Client: The target is a tail assembly chaperone, or possibly one domain of it.

Its sequence is: MDLNNLKPTRAEEGAVMEVLHPDTEEVIEGMTVTLLGQDSSVFKNLKRRKQNAMLTRMSKGKKAVSMDADTLERDALDEVVALTVDWKGFELDGKKLPFNDENARMVYSEYEWLMQQAQEFVANRSNFF

The starting design, a 73-residue minibinder, is: GREERERRDREFKAGLRALIAEVRAAKAAGEVDRLKIGREFFYFYDMAIRFPASYSAEAKDIFLELARVVDEL

This is the structural model for those sequences.
Amino acid sequence: MDLNNLKPTRAEEGAVMEVLHPDTEEVIEGMTVTLLGQDSSVFKNLKRRKQNAMLTRMSKGKKAVSMDADTLERDALDEVVALTVDWKGFELDGKKLPFNDENARMVYSEYEWLMQQAQEFVANRSNFF
Amino acid sequence: GREERERRDREFKAGLRALIAEVRAAKAAGEVDRLKIGREFFYFYDMAIRFPASYSAEAKDIFLELARVVDEL
Repeated sequence: MDLNNLKPTRAEEGAVMEVLHPDTEEVIEGMTVTLLGQDSSVFKNLKRRKQNAMLTRMSKGKKAVSMDADTLERDALDEVVALTVDWKGFELDGKKLPFNDENARMVYSEYEWLMQQAQEFVANRSNFF
Repeated sequence: GREERERRDREFKAGLRALIAEVRAAKAAGEVDRLKIGREFFYFYDMAIRFPASYSAEAKDIFLELARVVDEL
């Protein structure tokens, strides 16, 4: 077995998630999201920067975390948006909805079930081998 | 499945409560190691934002209690 086949290389390249209908859980044909994985440099760098910032604030004796439900939700949204790099088959009001960060943030904010699918997809490393 | 999710939730809540107790004991003893507590807090924060669908409303409330306890150091 070539060791390169045992790496989650799709984590860095992006893996395609087929979107499931929130009620029936059936694949919605032609509707996909491309996500980076936990082993990607994007994810590792984001986590490292957040941890370093928090530890620096802790060492200075300031209120390091200043956390409430709204900031927790915003941080979760920021993470999933940062890991989303493309989509296909999204429409709004009968028109193609282009992929960009602003639209991804809007879509995940309005369709919490989709955000949950993306988060669970990223959490499962097997999706990226 | 659902059983694994429920087990993760129980373990997450237990870990949160243990860290709250640790922080409170350290504060009472005057022996607070801020960087150690920060690293332990970050572990739970990271899990909370990455797996929000995996954790109950109670788990999130306990996490926010931990955050308040840490901020009072």

What is the site like?

Consultant: It is mostly helical. The target offers hydrophobic side chains such as Met54 and Leu72 among charged and polar ones such as Lys47, Glu79 and Gln119, plus a loop from Gly61 to Asp68. The binder meets it mainly through helices 2 and 3. All structures and outcomes here are computed predictions, and none has been confirmed by experiment.

Client: The first step combines binder changes L35G, F42L, F63I and D71E. What do those positions touch, and what happens?

Consultant: In helix 2, Leu35 touches target Leu55, and Phe42 lies against target Lys47, Lys50, Gln51 and Met54. In helix 3, Phe63 meets target Leu72, and Asp71 hydrogen-bonds to the target loop's backbone. The variant is expected to be a far weaker binder. It cannot be placed reliably on the target, perhaps because several hydrophobic contacts shrink at once. The start remains the parent sequence, on which changes are made.

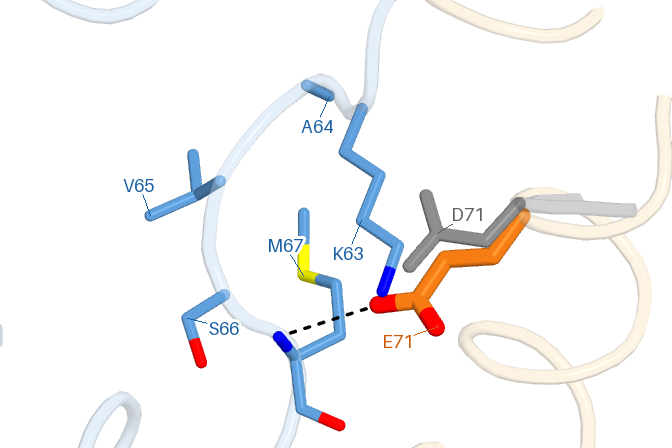
D71E is shown with the old side chain gray, the new one orange and target residues Lys63 to Met67 blue. Here and below, any dashes link polar atoms that lie close in one sampled model; a bond that most other predictions lack is treated as absent in the text.

Client: What about I62T? Binder Ile62, in helix 3, has no lasting contact with the target.

Consultant: The change is predicted to be neutral. Threonine makes no steady contact either, which probably explains it. The parent sequence stays.

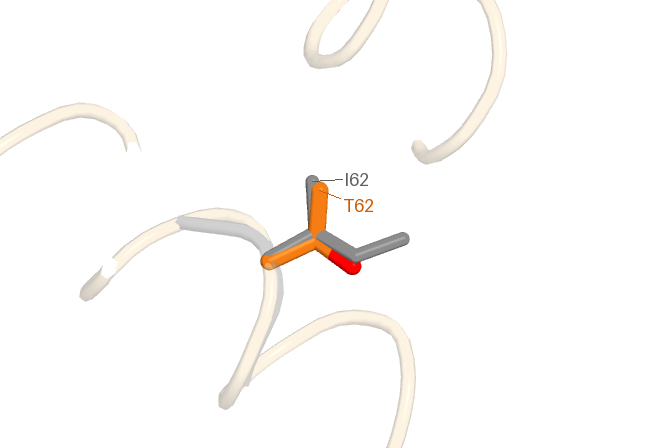
I62T is shown, with no target residue near enough to draw.

Client: Next is P52T, in helix 2, where the proline rests against target Gln119.

Consultant: This is predicted to boost binding greatly, and it enters the parent sequence. Thr52 touches target Ala76, and the backbones of binder Thr52 and Ile49 both hydrogen-bond to target Gln119. Binder Arg8 also gains a salt bridge with target Glu120. Proline lacks an amide hydrogen and restricts the backbone, so replacing it plausibly lets this segment bond to the glutamine.

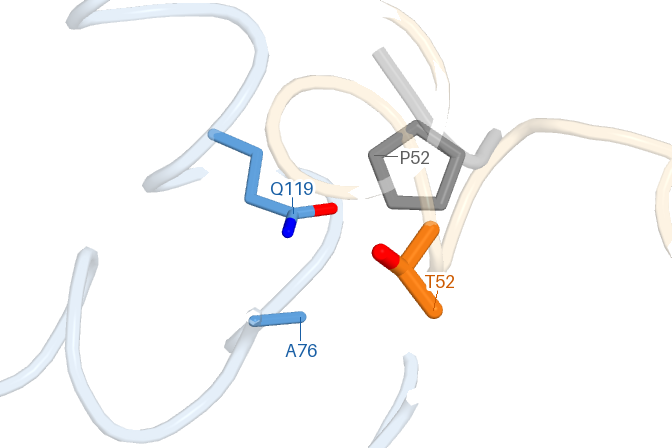
P52T is shown beside target Ala76 and Gln119.

Client: How do V23L, L35E, R39S and D71E fare together?

Consultant: Binder Val23, in helix 1, has no steady target partner. Leu35 now touches target Ser59, Arg39 touches target Leu55, and Asp71 bonds to the target loop. Predicted binding is about unchanged, so the set is dropped. Leu23 and Glu35 make no lasting contact, while Ser39 and Glu71 only graze the target, suggesting that these peripheral contacts are dispensable here.

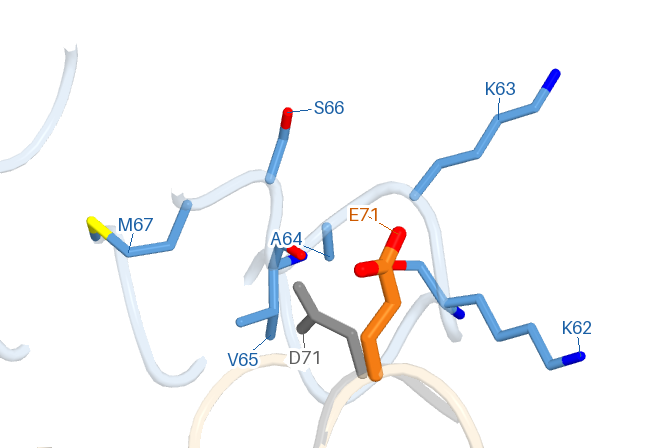
D71E is shown against target residues Lys62 to Met67.

Client: And F42R alone? That ring spans target Lys47, Lys50, Gln51 and Met54.

Consultant: It is predicted to diminish binding, so Phe42 stays. Arginine hydrogen-bonds to the backbone of target Lys47 and still touches Gln51, but loses Lys50 and Met54. A flat hydrophobic ring probably suits the methionine and the lysines' carbon chains better than another positive charge does.

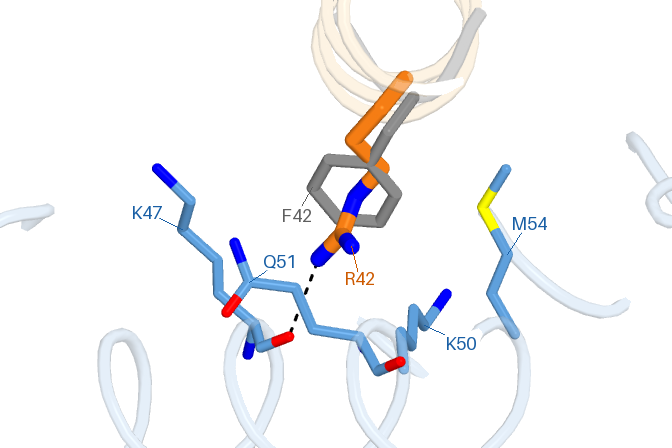
F42R is shown with target Lys47, Lys50, Gln51 and Met54.

Client: What does A53H do? This helix 2 alanine touches target Glu112, Met115 and Gln116, with backbone hydrogen bonds to Gln116 and Gln119.

Consultant: The prediction is neutral, and alanine stays. Histidine keeps the packing and the bond to target Gln119, gaining a bond to Glu73 but losing the one to Gln116. The trade may simply be even.

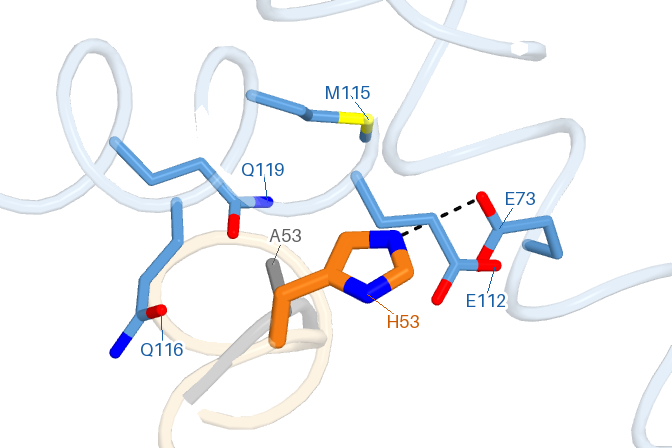
A53H is shown among target Glu73, Glu112, Met115, Gln116 and Gln119.

Client: R8Y replaces the helix 1 arginine that pairs with target Glu120. What follows?

Consultant: Binding is expected to stay about the same, and the change is not kept. Tyrosine has no steady contact, but binder Arg5 takes over the salt bridge, which may compensate.

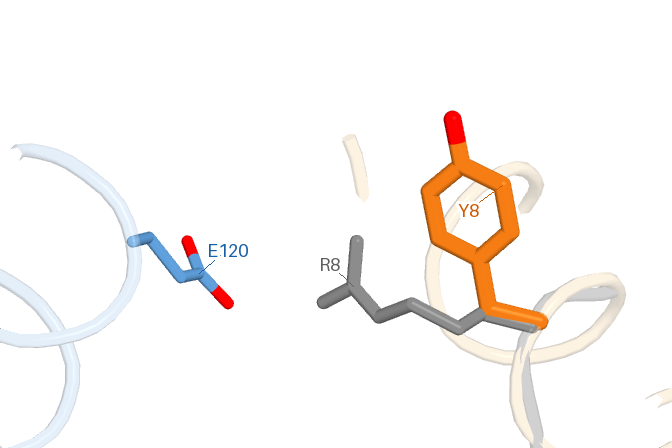
R8Y is shown near target Glu120.

Client: What about R34L, L35Y, F42D and I49M, all in helix 2?

Consultant: Arg34 bonds to the backbone of target Met58 and Lys62, Leu35 touches target Ser59, Phe42 covers the patch around target Met54, and Ile49 meets target Asp75, Ala76 and Glu79. The combination is predicted to be deleterious and is discarded. Met49 preserves its contacts, but Leu34 and Tyr35 disengage and Asp42 only skims the surface. Losing the ring is a plausible contributor, though this step cannot isolate it.

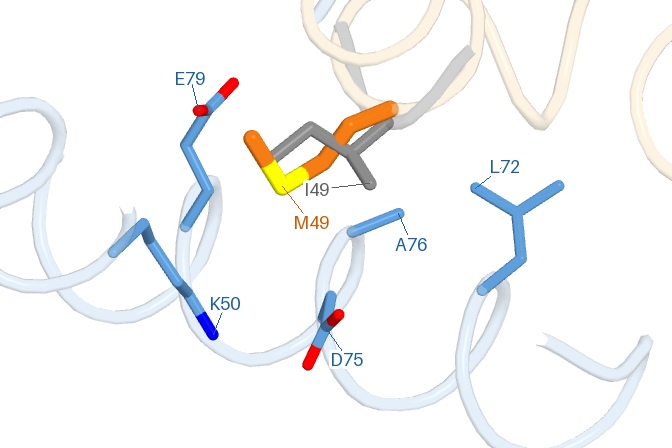
I49M is shown with target Lys50, Leu72, Asp75, Ala76 and Glu79.

Client: The next step brings F41L, S54A, L64M and D71Q.

Consultant: In helix 2, Phe41 contacts target Met54 and Val65, and Ser54 hydrogen-bonds to target Glu120. In helix 3, Leu64 lies along target Met67 to Ala69, and Asp71 bonds to the target loop. A much weaker binder is expected, so the parent sequence stands. Leu41 loses target Val65, Met64 loses target Ala69, and neither Ala54 nor Gln71 retains the hydrogen bonds. Several small losses probably add up.

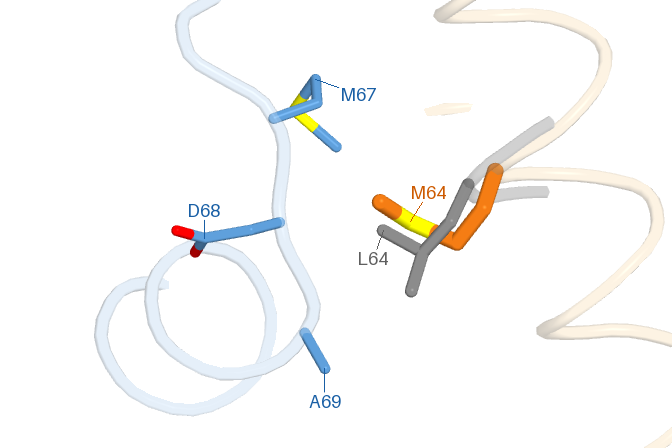
L64M is shown beside target Met67, Asp68 and Ala69.

Client: And L16S, F41Y, T52H and D71N?

Consultant: Leu16, in helix 1, has no steady target contact. Phe41 meets target Met54 and Val65, Thr52 touches target Ala76, and Asp71 bonds to the backbone of target Ala64 and Val65. This design is expected to be a stronger binder and becomes the parent sequence.

Ser16 stays out of contact, and Tyr41 keeps the ring's partners. His52 retains the backbone bond to target Gln119 and also reaches target Leu72 and Glu73, while Asn71 adds a bond to the backbone of target Ser66. Broader coverage may explain the gain, but no single change can take the credit.

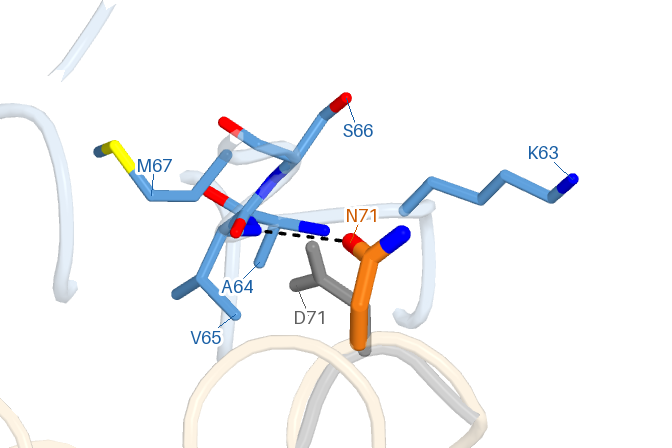
D71N is shown along target residues Lys63 to Met67.

Client: What comes of R34Y, R39I, Y41F and S54N?

Consultant: Arg34 engages target Met58 and Gly61, Arg39 touches target Leu55, Tyr41 meets target Met54 and Val65, and Ser54 bonds to target Glu120. Together the changes are predicted to diminish binding, and none is kept. Ile39 and Phe41 hold their partners, but Tyr34 only brushes target Met58, and Asn54 bonds to the backbone of target Gln116 instead. The lost or redirected hydrogen bonds may be responsible.

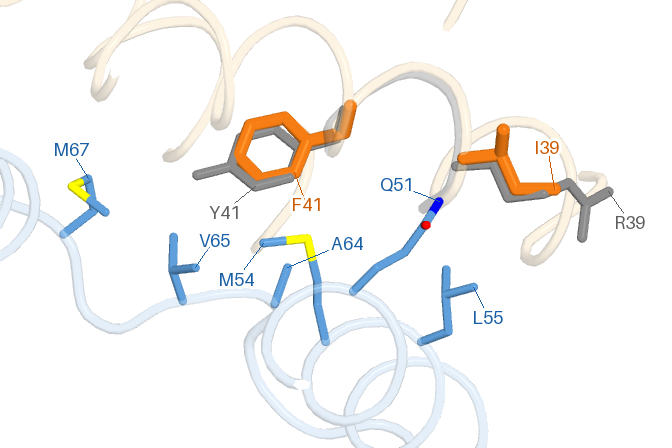
Y41F and R39I are shown with target residues including Met54, Leu55, Ala64 and Val65.

Client: How about E40K, A48V, I49V and N71D?

Consultant: In helix 2, Glu40 has no steady target partner, Ala48 touches target Leu72, and Ile49 meets target Asp75, Ala76 and Glu79. Asn71 bonds to the target loop. The set is predicted to be neutral and is not adopted. Lys40 stays uninvolved, and both valines keep the existing contacts. Asp71 loses the bond to target Ser66, so that bond seems not to be essential.

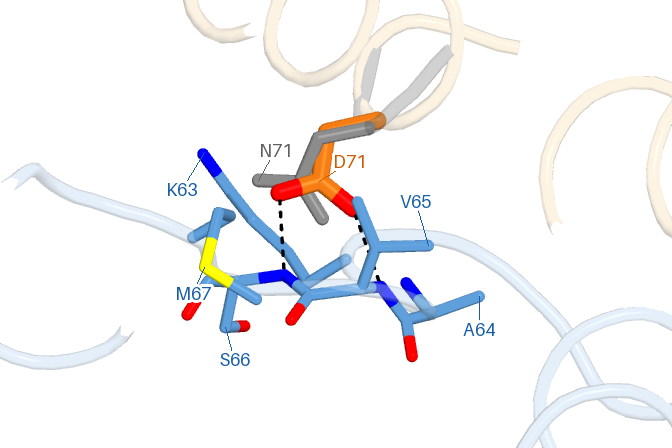
N71D is shown next to target residues Lys63 to Met67.

Client: What if that same Ala48, against target Leu72, undergoes A48Y?

Consultant: A weaker binder is expected, so alanine stays. Tyr48 still touches target Leu72, but nearby binder Tyr45 trades its packing against target Met67 and Asp75 for Leu72. Since valine appeared tolerable, the larger ring may be crowding its neighbours.

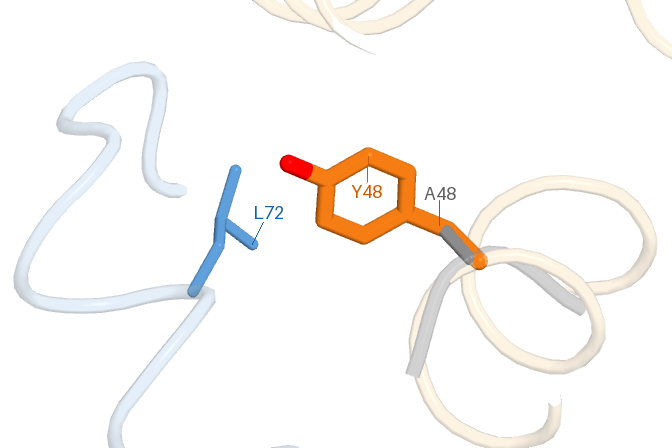
A48Y is shown against target Leu72.

Client: And Y45L? This helix 2 tyrosine hydrogen-bonds to target Lys50 and Asp75 and leans on Met67.

Consultant: Little change in binding is predicted, and the parent sequence keeps tyrosine. Leucine loses both bonds and makes only glancing contact with target Met54 and Met67. The contacts do not explain why this costs so little.

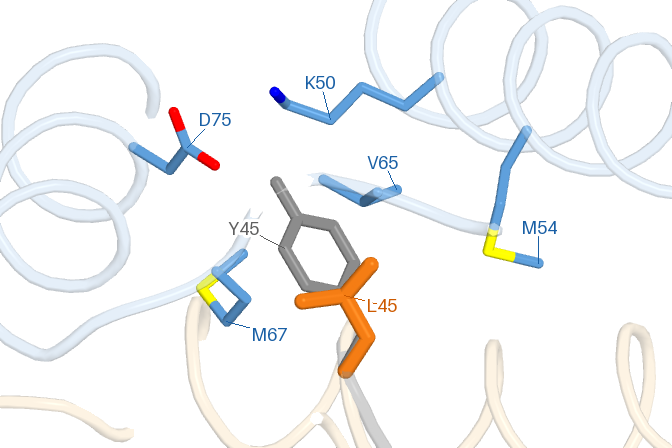
Y45L is shown with target Lys50, Met54, Val65, Met67 and Asp75.

Client: Next is A67Q, at a helix 3 alanine that touches target Met67.

Consultant: That change is predicted to be deleterious and is dropped. Glutamine reaches target Val65 as well as Met67, but packing is lost elsewhere, including binder Tyr45 against target Asp75. A longer polar side chain may fit poorly against this hydrophobic part of the loop.

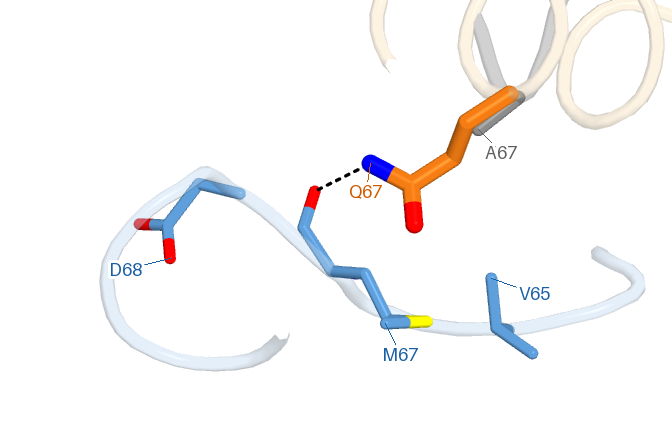
A67Q is shown beside target Val65, Met67 and Asp68.

Client: What does A53E do, where alanine sits against target Glu112, Met115 and Gln116?

Consultant: It is predicted to be neutral, so alanine remains. Glutamate keeps those contacts and the backbone bond to target Gln119. Added packing against that glutamine may offset repulsion from target Glu112.

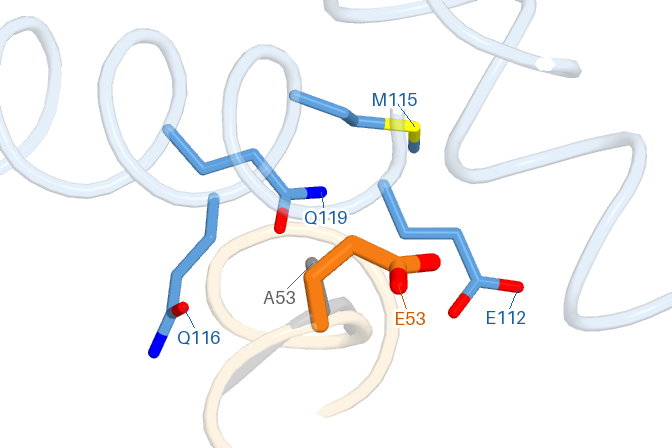
A53E is shown among target Glu112, Met115, Gln116 and Gln119.

Client: What about A53K with F63L, L64V and L73E?

Consultant: Ala53 has those same partners, Phe63 touches target Leu72, and Leu64 lies along target Met67 to Ala69. The binder's terminal Leu73 grazes target Gly61 and Lys62. This step is predicted to diminish binding and is not carried forward. Lys53 touches only target Glu73, losing the Gln119 bond. Leu63 meets target Met67 and Leu72, while binder Val64 and Glu73 have no steady contact. The losses at positions 53 and 64 could both matter.

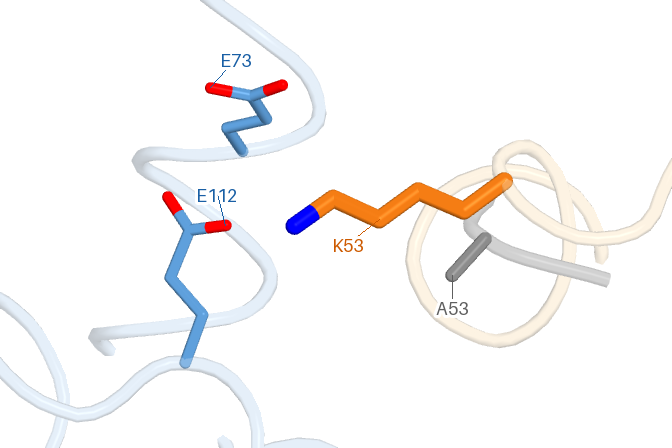
A53K is shown near target Glu73 and Glu112, with the old binder laid onto the new pose.

Client: And I49V alone, at the isoleucine facing target Asp75, Ala76 and Glu79?

Consultant: Neither a stronger nor a weaker binder is expected, and isoleucine stays. Valine keeps all three contacts and the backbone bond to target Gln119, so the extra carbon appears unnecessary.

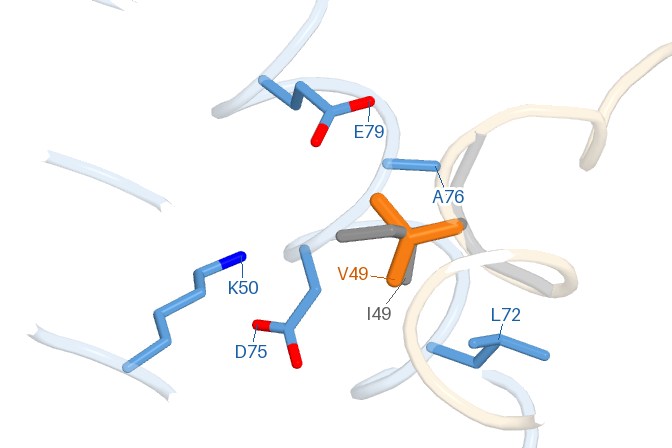
I49V is shown with target Lys50, Leu72, Asp75, Ala76 and Glu79.

Client: Which design is best overall?

Consultant: The one carrying L16S, F41Y, P52H and D71N, which is expected to be a far stronger binder than the start.

Its sequence is: GREERERRDREFKAGSRALIAEVRAAKAAGEVDRLKIGREYFYFYDMAIRFHASYSAEAKDIFLELARVVNEL

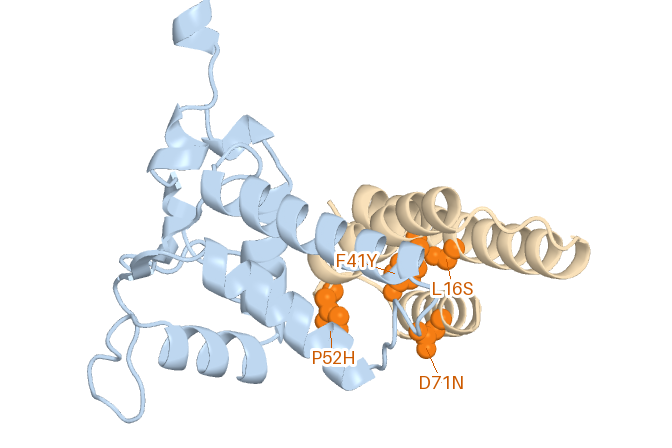
The final complex is shown with the target pale blue, the binder pale orange and side chains that differ from the start as orange spheres.

Client: So what does this target want from a binder?

Consultant: The predictions favor a backbone around binder positions 49 to 53 that can hydrogen-bond to target Gln119, with threonine or histidine rather than proline at 52. They favor phenylalanine at 42, against the target helix bearing Met54, and small side chains at 48 and 67. An aromatic ring at 41, serine at 54 and leucine at 64 also look useful, though that evidence comes only from combined changes.

Binder positions 8, 45, 49 and 62 tolerate the single changes tried, and 53 accepts histidine or glutamate. Position 71 can bond to the target loop as either asparagine or aspartate. The predictions argue against charged replacements at 42, tyrosine at 48, glutamine at 67, and trimming several hydrophobic contacts at once.